Scientist: The binder, an antibody Fv, covers a surface of helices, strands and loops on an outer membrane protein from Hymenobacter, or possibly one domain of it.

The target sequence is MAEVLALLRQNPQLRLAVQGHTDNVGTAARNQQLSDDRASAVVTELTQAGIAAGRLQTAGFGQTKPLADNSTEEGRAKNRRVELVKL

The starting Fv is VH: QVQLQESGPGLVKPSETLSVTCTVSGGSISSVFYEWGWIRQPPGKGLEWIGSIDPRGSTDYNPSLKSRVTISVDTSKNQFSLKLSSVTAADTAVYYCARETRTVDPESLRFIQLYIDHWGQGTLVTVSS VL: DIQMTQSPSTLSASVGDSVTITCRASQSIDNGLAWYQQKPGKAPKLLIYKASTLDSGVPSRFSGSGSGTEFTLTISSLQPDDFATYYCQQYYSLPYTFGQGTKLEIK

Predicted complex (target, then binder):
Amino acid sequence: MAEVLALLRQNPQLRLAVQGHTDNVGTAARNQQLSDDRASAVVTELTQAGIAAGRLQTAGFGQTKPLADNSTEEGRAKNRRVELVKL
Amino acid sequence: QVQLQESGPGLVKPSETLSVTCTVSGGSISSVFYEWGWIRQPPGKGLEWIGSIDPRGSTDYNPSLKSRVTISVDTSKNQFSLKLSSVTAADTAVYYCARETRTVDPESLRFIQLYIDHWGQGTLVTVSS
Amino acid sequence: DIQMTQSPSTLSASVGDSVTITCRASQSIDNGLAWYQQKPGKAPKLLIYKASTLDSGVPSRFSGSGSGTEFTLTISSLQPDDFATYYCQQYYSLPYTFGQGTKLEIK
């Protein structure tokens, strides 16, 4: 978190999309909710640290955008993630 | 200010199940950004990662132990637990619980990889007749 | 599994010395490496993550470097509090694995 805060403070015009993701364990509906909550938790911490809410957007993608192969434990671990995308 | 405290029987008989519970205070085990791990250290020896669990119950286990390990989470008690079945003297160790946090790569801006940022105090579990 | 090899296994030094501990991975782990300090009877404590980033509150005399397969922990101007066992750990891929440890002893 400190690294993301420093990035945003050093670049006042920077806006970020905070994107949550999951592996494929569990139902698609539960995973959508988890990914939404992951993104929201990161945004909440940033805004509580003084980042203007208008600089941040959230999205959850559940299990629909795997970075790696869900058939392996290593791949599932990589899919449980948050991504920050420049807007 | 997160604190992790292990608890459980310090003595387990061979062939039985070793059980340790970690109680988390100063933070929520349901936080979606953290995962929760178990590491062990035989007396005078090095560290071995056992496995981890996320608040949803998704687990990763060390393949060397996978057939004998169960990690579970109880969000209502802010606890997570380790069970290791069919123990032998080789399973005698200090058992640590741990909080695992994600790091961001500034270039890719992804929080994927997990490292241990807080350890419990550890509890010795001895396997003896 | 990625093997982590630390060297030396034991290192003797005096207060005020500078020391370097090396950790080698059996395959590239990019910067997915942490260093921990452990004192007798205590839990390990995080010193460094991402190979070179100091954890909050860690003295600046600790530094880490390296990428890929070769990593170093350097402790400059050793203090009495620094005599402990040091472990590297890769967290690049599962299963996470630790080096065997380096015991830093007072000379």

Colleague: All structures and effects here are computed, not measured. H: and L: mark the antibody's heavy and light chains, and unprefixed residues are the target's. Numbering runs sequentially along each chain. The parent is the best design so far.

Scientist: What does the substitution H:Val104→Phe do in CDR-H3?

Colleague: Predicted affinity is much higher, making this candidate the parent. Valine rests against Glu3 and Val4. The ring keeps both and reaches Leu84, probably covering more nonpolar surface. H:Arg102 also settles against Arg80.

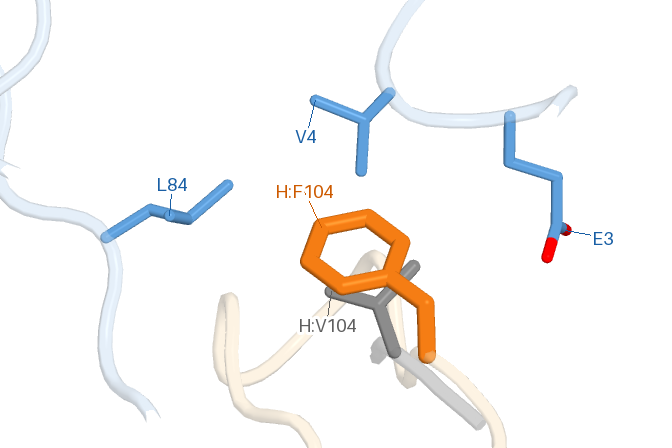
H:Val104→Phe beside Glu3, Val4 and Leu84, with the old side chain gray, the new one orange and target residues blue. Each close-up shows one of several predicted models, with close polar atoms joined by dashes; the discussion ignores those that don't recur across predictions.

Scientist: And H:Asp54→Gln, in CDR-H2?

Colleague: It gives much lower predicted affinity, so the parent stays. Either residue only grazes Leu34, Arg38 and Arg80. However, H:Glu35 loses its salt bridge to Arg80, and H:Arg56 trades Asp23 for Asp37 and loses a hydrogen bond to the Val25 backbone. That rearrangement may be the cost.

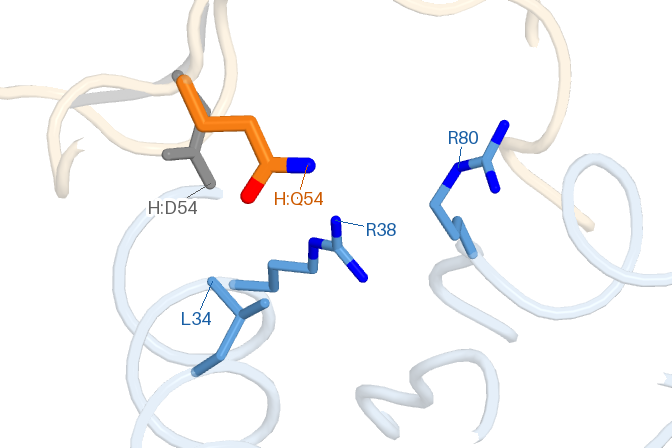
H:Asp54→Gln near Leu34, Arg38 and Arg80, with the old binder superimposed on the new pose.

Scientist: What about H:Arg102→Pro in CDR-H3?

Colleague: Predicted affinity is far lower. Despite the positive charges nearby, the arginine lies against Arg80 and hydrogen-bonds to its backbone. Proline has no side-chain donor and makes no lasting contact. Contacts from H:Ile112 to Lys78 and L:Leu94 to Glu74 also disappear.

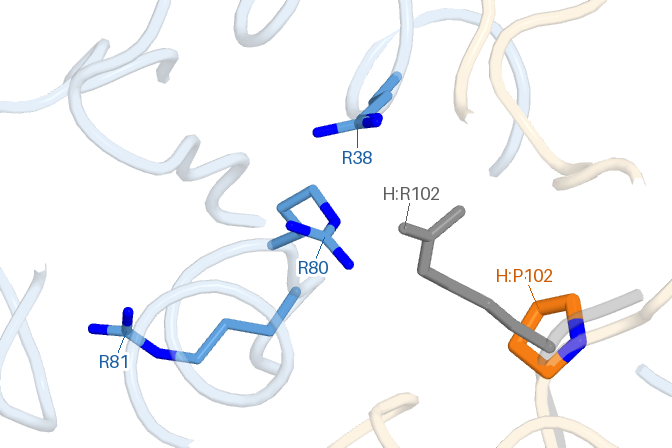
H:Arg102→Pro with Arg38, Arg80 and Arg81.

Scientist: How does H:Val32→Arg fare in CDR-H1?

Colleague: Its predicted affinity is much lower. Valine nestles against Leu34, Asp37 and Arg38 on a helix. The candidate cannot be placed reliably, so its contacts are unknown, though a long, charged side chain may fit poorly there.

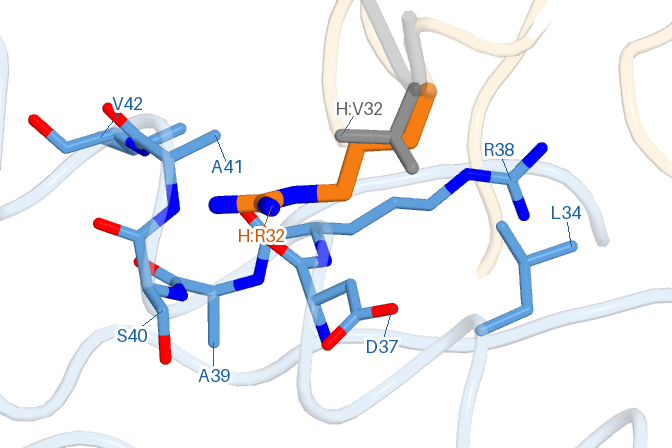
H:Val32→Arg superimposed on the parent's pose, beside the helix from Leu34 to Val42.

Scientist: And next door, H:Phe33→Leu?

Colleague: Predicted affinity is higher, and the leucine is carried forward. Phenylalanine touches Ala41 and Val42, whereas leucine touches Ala41 and Glu45. A nonaromatic side chain may sit more easily along this helix.

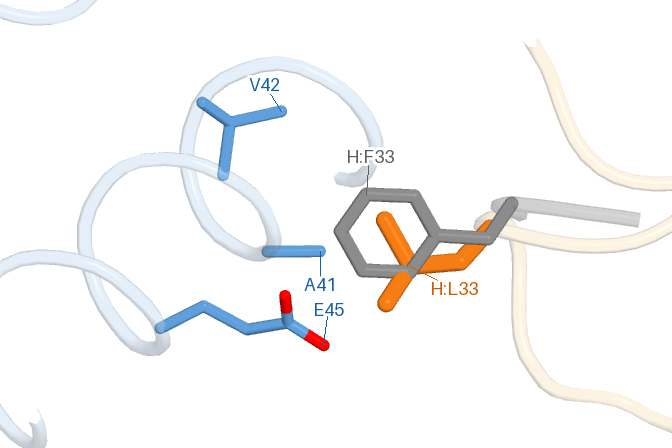
H:Phe33→Leu with Ala41, Val42 and Glu45.

Scientist: What happens with H:Ile112→Tyr in CDR-H3?

Colleague: The candidate has far lower predicted affinity. Both residues lie against Lys78 and Arg81, whose long carbon stems can support nonpolar packing. With the partners unchanged, the contacts don't explain the drop.

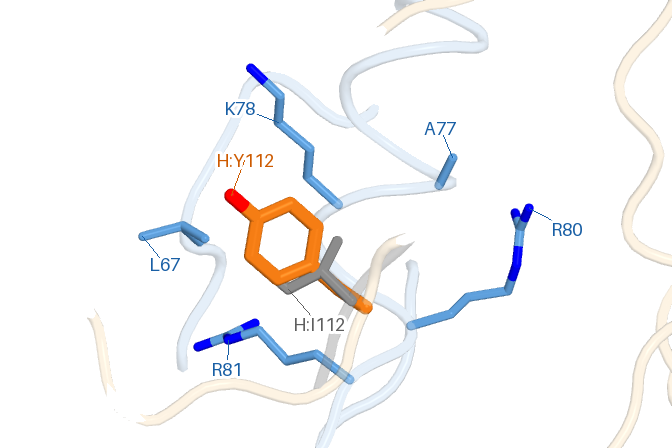
H:Ile112→Tyr among Leu67, Ala77, Lys78, Arg80 and Arg81.

Scientist: And H:Arg110→Val, in the same loop?

Colleague: Predicted affinity ends up much lower. Arginine stretches along Leu67 and forms a salt bridge with Glu83. Valine touches Arg81 and Glu83 but loses both Leu67 and the charge pairing, which apparently outweighs removing a positive charge near Arg81.

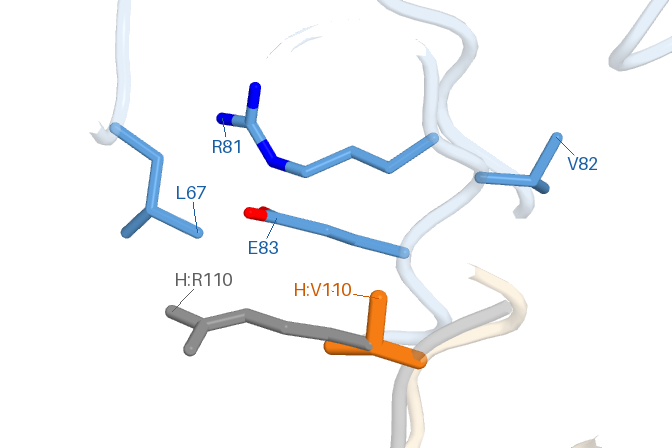
H:Arg110→Val with Leu67, Arg81, Val82 and Glu83.

Scientist: What does H:Ile112→Trp give?

Colleague: Lower predicted affinity, though the loss is smaller than with tyrosine. Tryptophan keeps Lys78 and Arg81 and adds Leu67. That extra contact may partly offset a poorer fit for aromatic rings, but isoleucine stays.

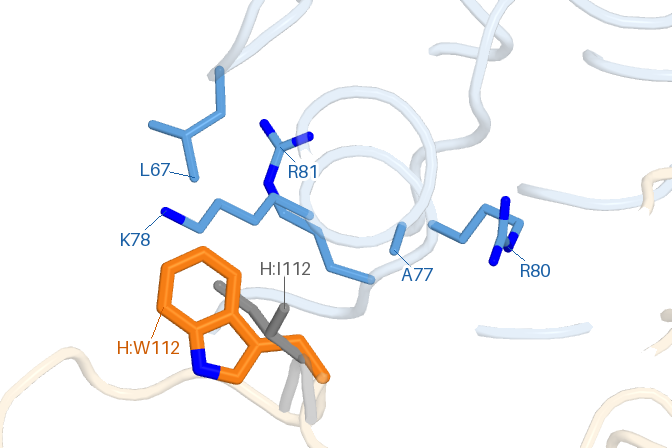
H:Ile112→Trp among Leu67, Ala77, Lys78, Arg80 and Arg81.

Scientist: Back in CDR-H1, what about H:Leu33→Met?

Colleague: Predicted affinity is essentially unchanged, so the parent keeps leucine. Methionine exchanges Ala41 and Glu45 for Val42 and Val82, while the H:Val32 backbone gains a hydrogen bond to Arg38. The position seems to accept either nonaromatic, hydrophobic side chain.

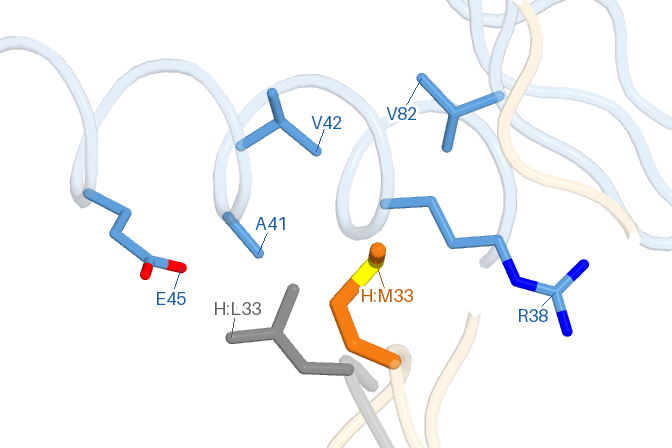
H:Leu33→Met with Arg38, Ala41, Val42, Glu45 and Val82.

Scientist: And H:Val32→Ile?

Colleague: Predicted affinity is much lower. Isoleucine retains Asp37 and Arg38 but loses Leu34, and H:Leu33 comes away from Ala41. Together with the arginine result, this suggests little room for anything larger than valine.

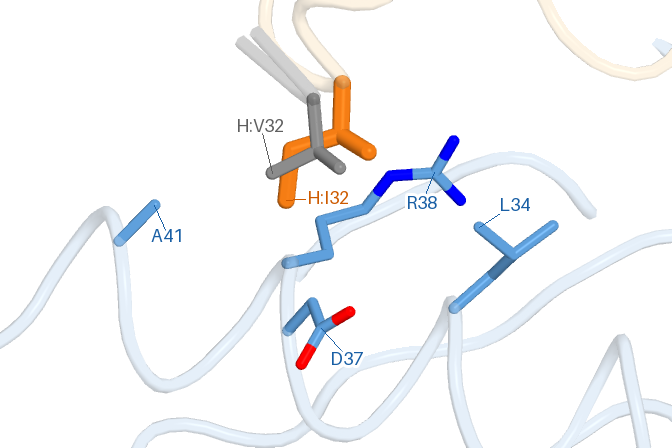
H:Val32→Ile against Leu34, Asp37, Arg38 and Ala41.

Scientist: What does H:Asp54→Gln do on the current parent?

Colleague: Here predicted affinity is higher, and the candidate becomes the parent. Aspartate only skims Arg80, while glutamine hydrogen-bonds to Arg38. H:Arg56 again trades Asp23 for Asp37, also leaving Arg30 and Asn31, but the H:Glu35 salt bridge to Arg80 survives. The two parents differ only by H:Phe33→Leu, so this substitution's effect appears to depend on that residue.

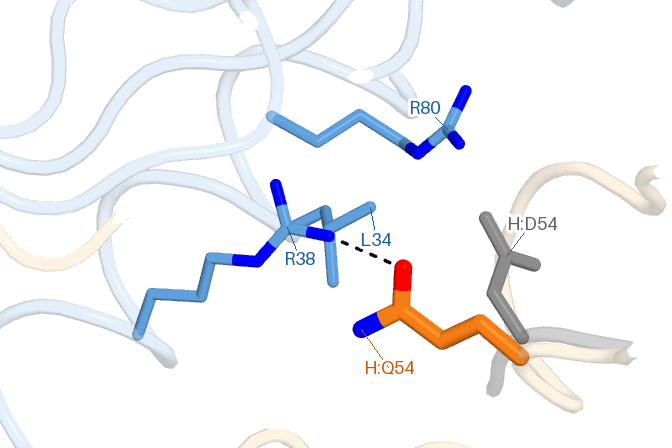
H:Asp54→Gln with Leu34, Arg38 and Arg80.

Scientist: How about H:Pro106→Arg in CDR-H3?

Colleague: That leaves predicted affinity lower. Proline just brushes Glu3, and arginine brushes Glu3 and Leu7 without forming a salt bridge. The contacts say little, but proline's rigidity may help shape the loop.

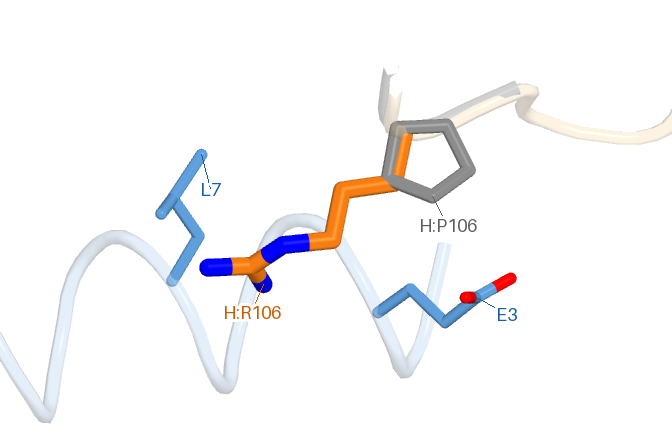
H:Pro106→Arg near Glu3 and Leu7.

Scientist: And H:Ile112→Ser?

Colleague: Far lower predicted affinity. The packing against Lys78 and Arg81 gives way to faint contact with Ala77, Arg80 and Arg81. Serine seems too small and polar, and since both aromatics also trail isoleucine, shape probably matters as well.

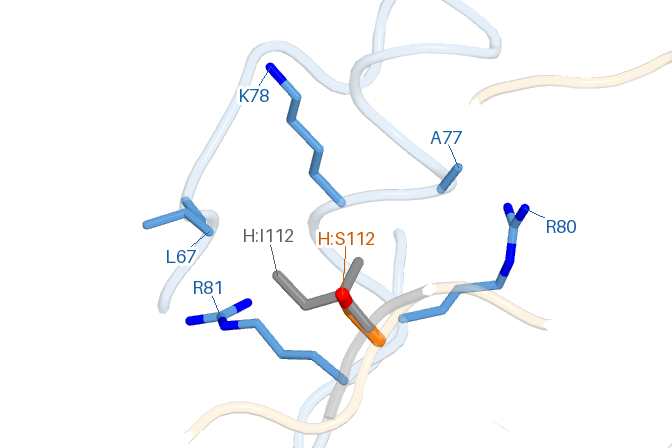
H:Ile112→Ser among Leu67, Ala77, Lys78, Arg80 and Arg81.

Scientist: What comes of H:Leu109→Arg, also in CDR-H3?

Colleague: Predicted affinity is much lower. Both residues touch Leu84 and make a backbone-to-backbone hydrogen bond with it, so the contacts leave this unexplained. A charged side chain may be a poor partner for that leucine.

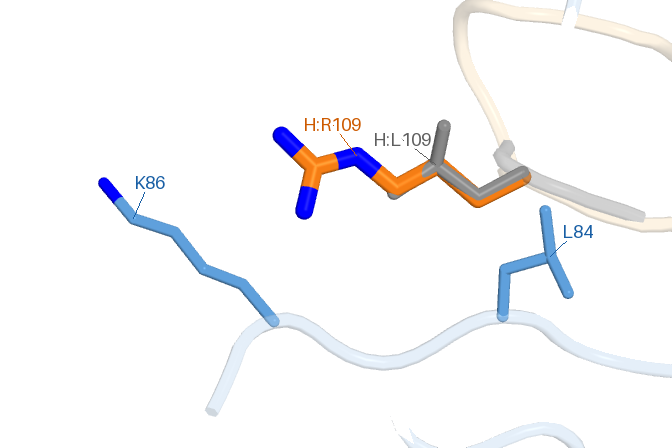
H:Leu109→Arg beside Leu84 and Lys86.

Scientist: And H:Arg56→Asp in CDR-H2?

Colleague: The charge reversal makes predicted affinity far lower. Arginine lies against Asp37 and forms a salt bridge with it. Aspartate is shorter, would repel that partner, and only grazes Arg30 and Leu34.

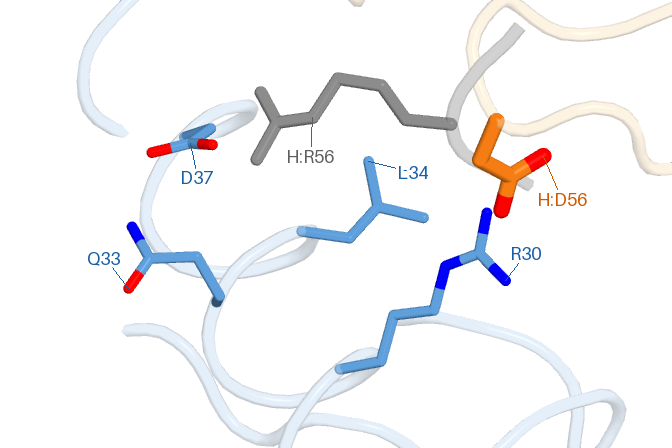
H:Arg56→Asp with Arg30, Gln33, Leu34 and Asp37.

Scientist: What about H:Arg102→Gln?

Colleague: Predicted affinity is much lower, and no dependable pose emerges. Glutamine removes the positive charge near Arg38 and Arg80, yet like proline it fares badly. I infer that arginine's reach and its hydrogen bond to the Arg80 backbone outweigh any repulsion.

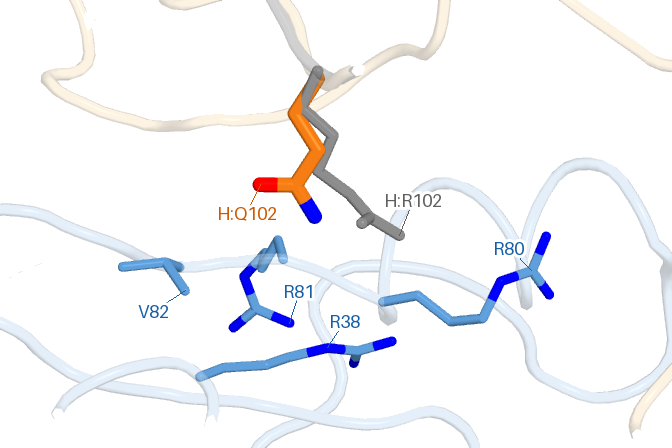
H:Arg102→Gln with Arg38, Arg80, Arg81 and Val82.

Scientist: Which design is best overall?

Colleague: The one combining H:Val104→Phe, H:Phe33→Leu and H:Asp54→Gln. Its interface is modelled with confidence, and its predicted affinity is much higher than the starting design's.

Its sequence is VH: QVQLQESGPGLVKPSETLSVTCTVSGGSISSVLYEWGWIRQPPGKGLEWIGSIQPRGSTDYNPSLKSRVTISVDTSKNQFSLKLSSVTAADTAVYYCARETRTFDPESLRFIQLYIDHWGQGTLVTVSS VL: DIQMTQSPSTLSASVGDSVTITCRASQSIDNGLAWYQQKPGKAPKLLIYKASTLDSGVPSRFSGSGSGTEFTLTISSLQPDDFATYYCQQYYSLPYTFGQGTKLEIK

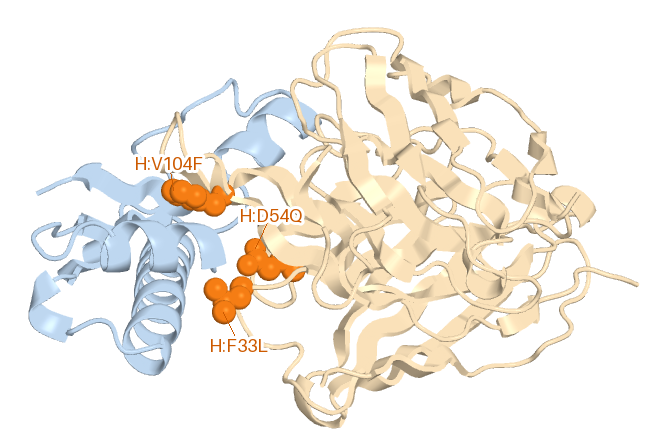
The whole final complex, with the target pale blue, the binder pale orange and side chains that differ from the start as orange spheres.

Scientist: So what does this target want from a binder?

Colleague: The predictions favor a largely hydrophobic CDR-H3, with H:Leu109 and H:Phe111 making backbone hydrogen bonds to Leu84 and Val82. They favor an aromatic H:Phe104 over Val4 and Leu84, and a branched H:Ile112 against Lys78 and Arg81. Along the helix, they prefer a compact H:Val32, with leucine or methionine beside it.

Among polar contacts, they favor H:Arg110 for Glu83, H:Arg56 for Asp37 and H:Arg102 for the Arg80 backbone, plus H:Gln54 for Arg38 when H:Leu33 is present. The model also pairs H:Glu35 and H:Asp60 with Arg80, H:Lys66 with Glu73 and L:Lys50 with Glu3, though none of these is varied here.

They argue against enlarging H:Val32, replacing those arginines, putting arginine in place of H:Pro106 or H:Leu109, and swapping H:Ile112 for an aromatic or a small polar residue.